# Designing a minibinder against a Microcella DUF402 protein

The surface this binder covers, on a DUF402 domain-containing protein from Microcella, is largely helical, with strand residues alongside. It mixes arginines and aspartates with hydrophobic side chains, and the 73-residue minibinder lays its own strands across it. Every structure and binding effect described here is computed, not measured.

Target sequence: MTLEPGSDAELRWRKWDGSPHWVHPVIVLGEDETGVWFGQQQGTVSRRPGADFHAYRPNVKVLMPGEQWMPAFFPDREGSRIGLYVDIAAELRLEEFGASAIDMDLDVIVRAPRASPYIDDVDEFSEHRRTLGYPDAVAARVLADARRVRDLAARREGVFDGRAAAWLALMER

Starting binder sequence: MDEKEAKLLLDIAGINTEYAEVERLPSDDISVLFVEIKKEYFNYDNLKRLDPDITYDVFSDPDDVYIFFLERK

Here is the predicted structure of the unmutated complex.
């Protein structure tokens, strides 16, 4: 890994056709057996063509070797609208600037701290599969990953077992 | 879509649920009925039976067919 704990980095997303998507400024938090952890402070601005998004709450994300999805964990607070947001990706990898990935449309979301996980943006996935030309094998793998991630999140298994809490505490300011 | 509507779509499309995984995937904007079924148990011609207003997408890998039935809320 070329990124040092405490350094600024970027998570750079693109669409299947190579066009720019979200860029998330992050802080490198460190590495453990799960993978490389990144954090965002409240108020951090992420941008894509035509839009920006202000991080409503602090959050942490992790890049796990061998996996093609990136979970983002949010504080479990009253009034929270999102507790978990998982981007399903292709070509997710570490870079010297942080990380890069292709956004494959499907997300696994937990709205409100106690809601069940669900897969979002199936209509967008369906549209982009046709308009951007996702190979059938890639589309099937992306869908399988989304369903597996939803089930893991529902059972609080793997990365969803509470291990993110210690990393999240580092983002308290 | 409700359970009765989902069952009707599956029946019209000739989907035998003994050989398929079927899930309702709630979303904020749309209702999705997802089907995964082995190719040998699915006949693409059955999709022609659907009401023209039914929106669906279908694709496959070597072993399975994947179908999304999409309904706006």
């Amino acid at each position: 890994m070329t990124l040092e704990p405490g350094s600024d980095a970027e998570l750079r997303w693109r669409k299947w056709d190579g066009s720019p998507h979200w860029v998330h400024p992050v802080i490198v938090l460190g590495e453990d057996e799960t993978g490389v952890w990144f954090g965002q402070q409240q108020g951090t601005v992420s941008r894509r063509p035509g839009a920006d998004f202000h991080a409503y709450r602090p959050n942490v994300k992790v890049l796990m070797p061998g996996e093609q999805w990136m979970p983002a964990f949010f504080p479990d607070r009253e009034g929270s609208r999102i507790g978990l947001y998982v981007d399903i990706a292709a070509e997710l990898r570490l870079e010297e600037f942080g990380a890069s990935a292709i956004d494959m449309d499907l997300d696994v979301i937990v709205r409100a701290p106690r809601a069940s996980p669900y897969i979002d943006d199936v209509d967008e996935f369906s549209e982009h599969r046709r308009t951007l030309g996702y190979p059938d094998a890639v589309a099937a793998r992306v869908l399988a990953d989304a369903r597996r991630v939803r089930d893991l999140a529902a059972r609080r298994e793997g990365v969803f077992d509470g291990r993110a809490a210690a990393w999240l505490a580092l983002m308290e300011r | 879509m409700d359970e009765k509507e989902a069952k009707l779509l599956l029946d019209i499309a000739g989907i035998n649920t003994e050989y398929a995984e079927v899930e309702r995937l709630p979303s904020d904007d749309i209702s999705v009925l997802f089907v995964e079924i082995k190719k040998e148990y699915f006949n693409y011609d059955n999709l022609k039976r659907l009401d023209p207003d039914i929106t669906y997408d279908v694709f496959s890998d070597p072993d399975d067919v994947y179908i999304f039935f999409l309904e706006r809320k």

Each round applies a pair of binder mutations to the working design, the best one so far, and compares the variant with it.

## Round 1

Binder Pro26 grazes target Tyr118 and Ile119. Binder Asp57 hydrogen-bonds to target Ser126, forms salt bridges with Arg129 and Arg130, and packs against Ser126 and Arg130. What do P26L and D57Y do?

Prediction: The variant ranks far worse and is dropped. No reliable binding arrangement emerges. Tyrosine cannot replace the charge facing the arginines, a plausible cause, though losing proline may also alter the backbone.

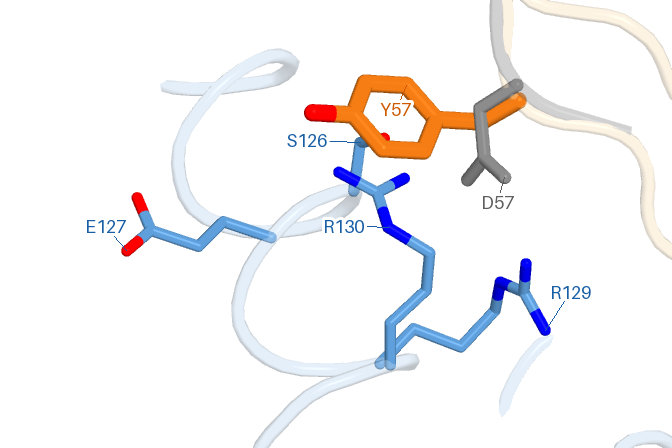
D57Y near target Ser126, Arg129 and Arg130, with the designs superimposed, the old side chain gray, the new one orange and target residues blue. These views use one predicted model apiece and draw its polar contacts as dashes; some don't hold up in repeat predictions, and the text doesn't count them.

## Round 2

Binder Leu25 brushes target Ile119, Val122 and Arg150, while binder Val58 makes a backbone hydrogen bond to target Arg129. How do L25V and V58R fare?

Prediction: This is a far poorer predicted binder, with no dependable pose, and the starting design stays. A new positive charge near target Arg129 may be repelled, but the shorter side chain at binder position 25 could contribute.

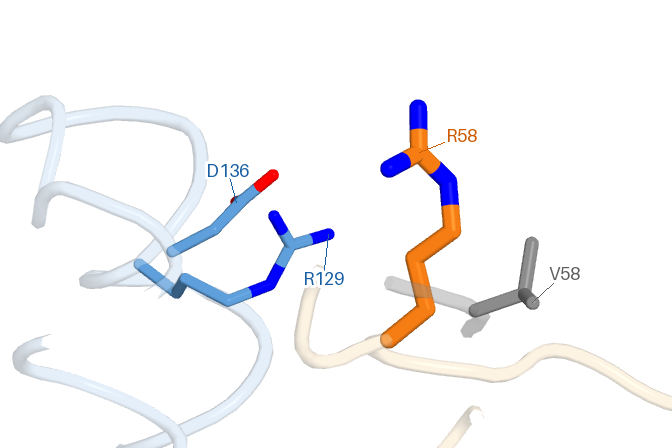
V58R near target Arg129 and Asp136, with the designs superimposed.

## Round 3

Binder Ala13, in a helix, has no consistent target contact, and binder Leu70, on a strand, only skims target Ser126. What follows from A13L and L70I?

Prediction: The pair ranks better and becomes the working design. Binder Ile70 packs against target Asp123, which also gains a salt bridge from binder Arg72. Binder Asp28 no longer sits close to the like charge of target Asp120. Isoleucine suits strands and may seat this region better. Binder Leu13 still lacks steady contact, though it could help the fold.

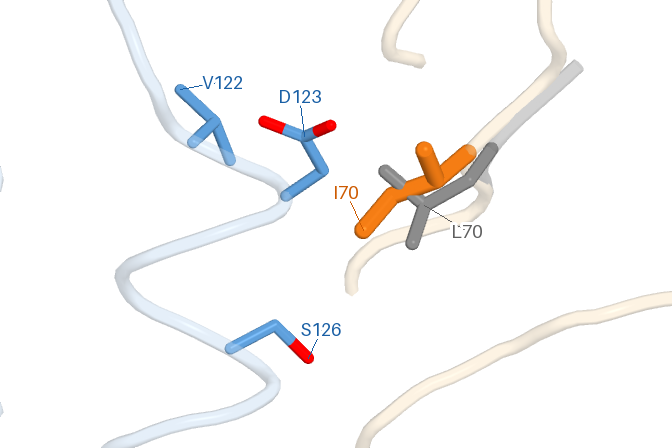
L70I with target Val122, Asp123 and Ser126.

## Round 4

Binder Asp28, in a loop, forms a salt bridge with target Arg111, and binder Ser60 lightly touches target Asp136. Do D28I and S60K help or hurt?

Prediction: They rank far worse and are discarded, as the binder cannot be placed with confidence. Isoleucine gives up the salt bridge, and lysine adds positive charge near an arginine-rich surface. Either could be responsible.

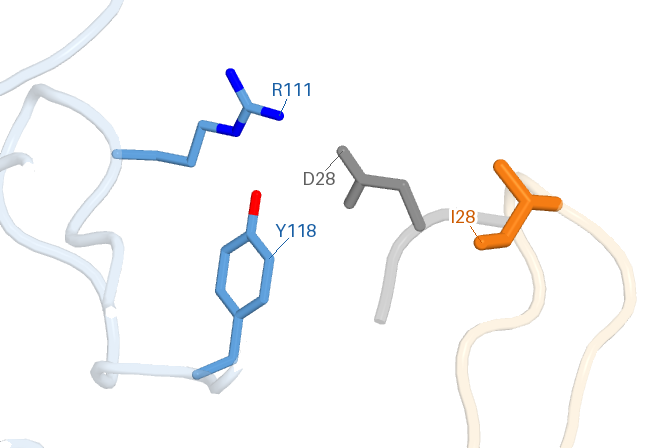
D28I near target Arg111 and Tyr118, with the designs superimposed.

## Round 5

Binder Asp28 pairs with target Arg111, and binder Ile30 rests on target Asp123. What happens with D28M and I30W?

Prediction: The result is a poorer predicted binder and is not kept. Binder Met28 only grazes target Arg111, Tyr118 and Asp120. Binder Trp30 packs on and hydrogen-bonds to target Asp123, but binder Arg72 loses its salt bridge there. The new hydrogen bond apparently does not repay the lost charge pairing.

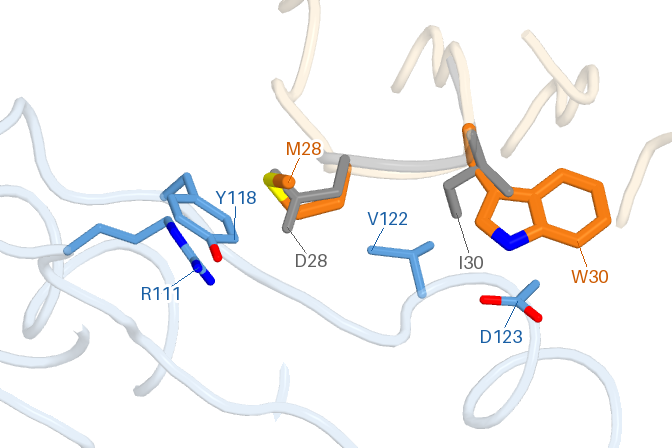
D28M and I30W with target Arg111, Tyr118, Val122 and Asp123.

## Round 6

Binder Glu23 forms salt bridges with target Arg147 and Arg150, and binder Asp61 lies against target Ala140. How do E23D and D61Y change the ranking?

Prediction: The variant ranks far better and takes over as the working design. Binder Asp23 keeps both salt bridges and also packs on target Arg147. Binder Tyr61 covers target Asp136, Ala137 and Ala140, while binder Phe59 adds contacts with target Asp136 and Leu143. The shorter acid may let the strands sit closer, but neither mutation can be credited alone.

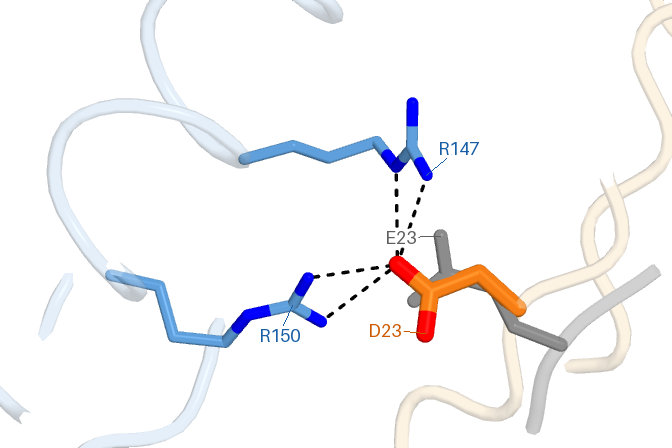
E23D with target Arg147 and Arg150.

## Round 7

Binder Phe34 packs against target Leu143 and Arg147. Binder Asp57 touches and hydrogen-bonds to target Ser126 and pairs with Arg129. What comes of F34V and D57E?

Prediction: A far poorer predicted binder results, and it is set aside. The pose changes: binder Glu57 now pairs with target Arg147 and Arg150, and binder Val34 scarcely reaches target Leu143. Losing the ring, lengthening the acid, or both may undo the original fit.

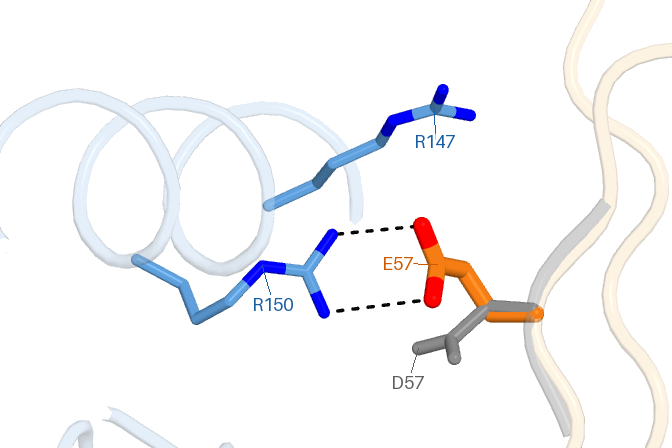
D57E with target Arg147 and Arg150, with the designs superimposed.

## Round 8

Binder Val32 sits on target Val122, and binder Phe34 on target Leu143 and Arg147. How does the design respond to V32A and F34Y?

Prediction: It ranks far worse, so the working design stands. The binder docks differently, with its Ala32 making no lasting contact and its Tyr34 hydrogen-bonding to target Ser126. Alanine may be too small to hold the hydrophobic contact with target Val122.

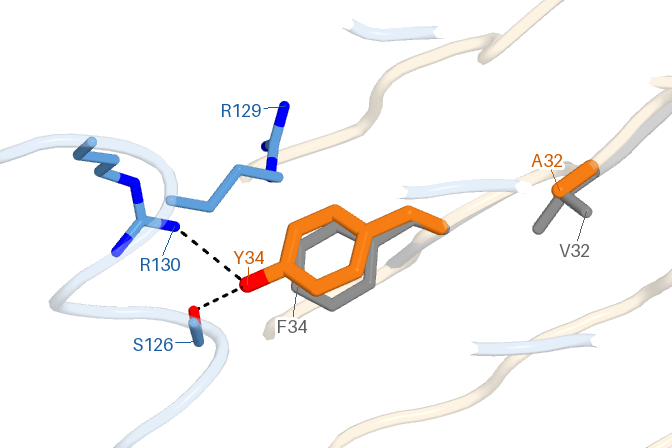
F34Y and V32A with target Ser126, Arg129 and Arg130, with the designs superimposed.

## Round 9

Binder Glu21 forms a salt bridge with target Arg147, while binder Val58 now only brushes target Arg129. What is the effect of E21N and V58G?

Prediction: The pair ranks far worse, yields no trustworthy pose and is dropped. Asparagine lacks the charge for a salt bridge, and flexible glycine tends to destabilize strands, so both are suspects.

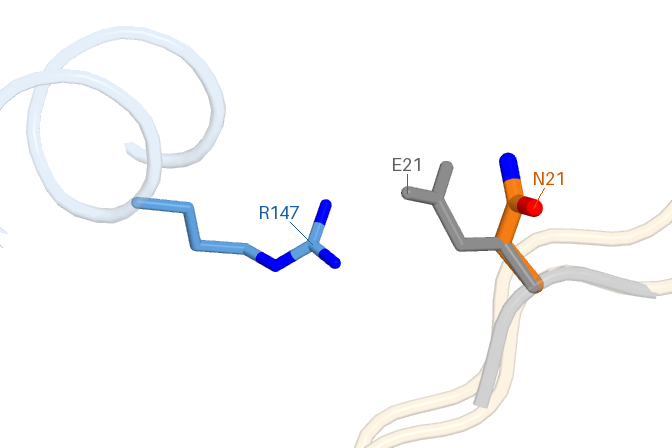
E21N near target Arg147, with the designs superimposed.

## Round 10

Binder Asp57 engages target Ser126 and Arg129, and binder Ser60 skims target Asp136. Where do D57H and S60K leave the design?

Prediction: It is a far poorer predicted binder with no well-defined placement, and neither mutation stays. Tyrosine, glutamate and histidine at binder position 57 have all accompanied large losses, suggesting that both aspartate's charge and its length matter. Each came with another mutation, however, and S60K also appears in round 4.

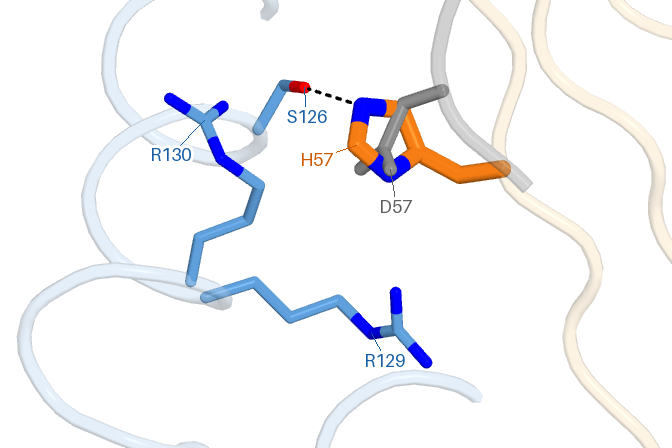
D57H with target Ser126, Arg129 and Arg130.

## Round 11

Binder Leu25 packs on target Ile119, and binder Ser27, in a loop, on target Tyr118. What do L25M and S27N bring?

Prediction: The variant ranks worse and is not adopted. Both contacts persist, and binder Asn27 adds a hydrogen bond to target Asp120, so the contacts do not explain the decline.

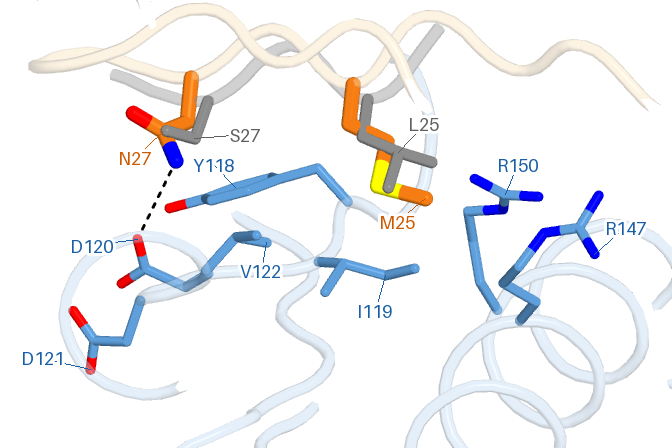
S27N and L25M with target residues including Tyr118, Ile119 and Asp120.

## Round 12

Binder Glu21 pairs with target Arg147, and binder Phe34 lies against that arginine and target Leu143. How do E21D and F34Y perform?

Prediction: They give a better predicted binder, the new working design. Binder Asp21 keeps the salt bridge and binder Tyr34 keeps the packing, leaving no new contact to explain the gain. Tyrosine evidently can fit here, which points toward V32A as the trouble in round 8, although E21D also distinguishes the two variants.

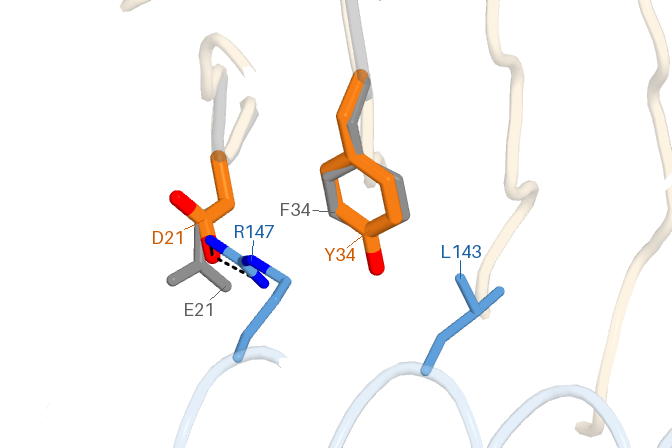
F34Y and E21D with target Leu143 and Arg147.

## Round 13

Binder Ile30 packs on target Val122 and Asp123, and binder Phe68 on target Val122, Phe125 and Ser126. What is the outcome of I30V and F68L?

Prediction: This variant ranks better, and both mutations carry forward. Binder Val30 retains target Asp123, and binder Leu68 retains target Phe125. Hydrogen bonds appear from binder Asp28 to target Tyr118 and from binder Tyr34 to target Arg147. The smaller side chains touch less but may let their neighbors settle more closely.

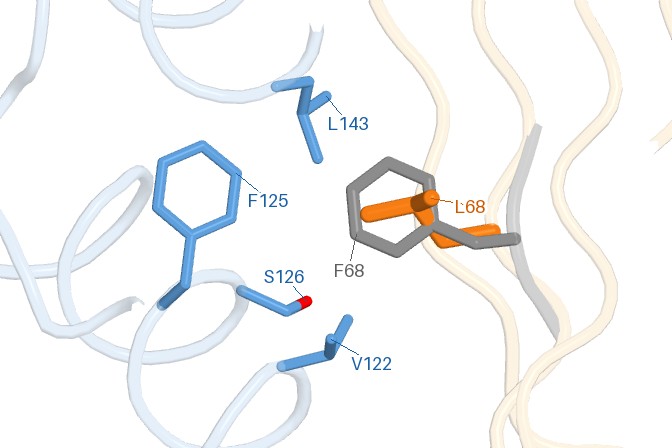
F68L with target Val122, Phe125, Ser126 and Leu143.

## Round 14

Binder Val58 makes a backbone hydrogen bond to target Arg129, and binder Tyr61 covers target Asp136, Ala137 and Ala140. What do V58A and Y61T do?

Prediction: The ranking is about level, and the working design is retained. Binder Ala58 preserves the backbone bond, while binder Thr61 only grazes the tyrosine's former partners. Binder Ile70 gains packing on target Val122, and binder Asp28 loses its bond to target Tyr118. A ring at binder position 61 seems dispensable, hinting that E23D mattered in round 6.

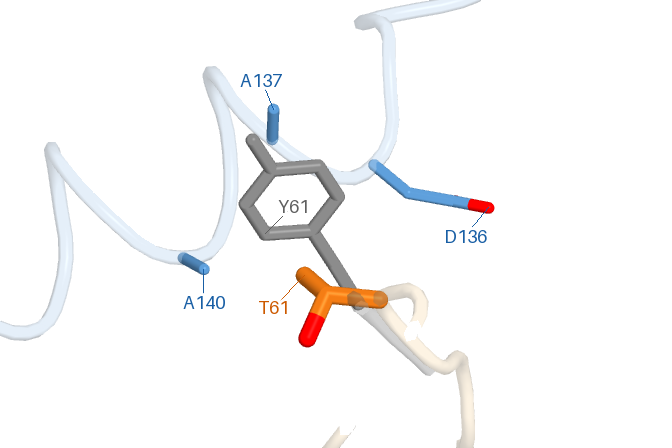
Y61T with target Asp136, Ala137 and Ala140.

## Round 15

Binder Phe59 packs against target Arg129, Asp136, Ala139, Ala140 and Leu143, and binder Tyr66 against target Ala140. How do F59K and Y66G fare?

Prediction: The variant ranks far worse, has no credible pose and is discarded. Both rings leave a largely hydrophobic patch, and lysine brings positive charge near target Arg129. Glycine may also weaken the binder's strand.

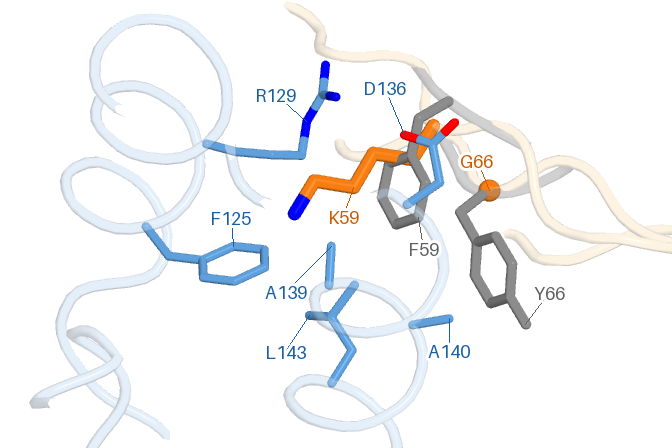
F59K and Y66G near target Arg129, Ala139, Ala140 and Leu143, with the designs superimposed.

## What this target wants

The best design comes from round 13 and carries A13L, E21D, E23D, I30V, F34Y, D61Y, F68L and L70I. It ranks far better than the start, with a confidently predicted interface.

Final binder sequence: MDEKEAKLLLDILGINTEYADVDRLPSDDVSVLYVEIKKEYFNYDNLKRLDPDITYDVFSYPDDVYILFIERK

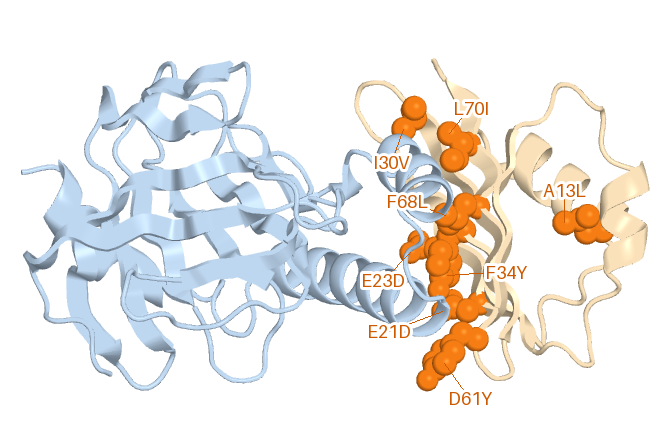
The final complex, with the target pale blue, the binder pale orange and side chains that differ from the start as orange spheres.

The predictions favor short acidic side chains facing the target's arginines: binder Asp21 and Asp23 at Arg147, Asp23 also at Arg150, Asp57 at Arg129, and Asp28 at Arg111. Binder Arg72 supplies the opposite charge to target Asp123.

Between these pairs, they favor hydrophobic packing. Rings suit binder position 34, against target Leu143 and Arg147, and positions 59 and 66, around target Ala140. Moderate aliphatic side chains suit the target's Val122, Asp123 and Phe125, which meet binder Val30, Val32, Leu68 and Ile70. Binder positions 58 and 61 appear to tolerate alanine and threonine.

The predictions argue against neutralizing the binder's acids, replacing its Asp57, adding positive charge at positions 58 to 60, putting glycine in its strands, or shrinking its Val32 or the ring at 34. Because the mutations come in pairs, each of these position-level lessons remains an inference.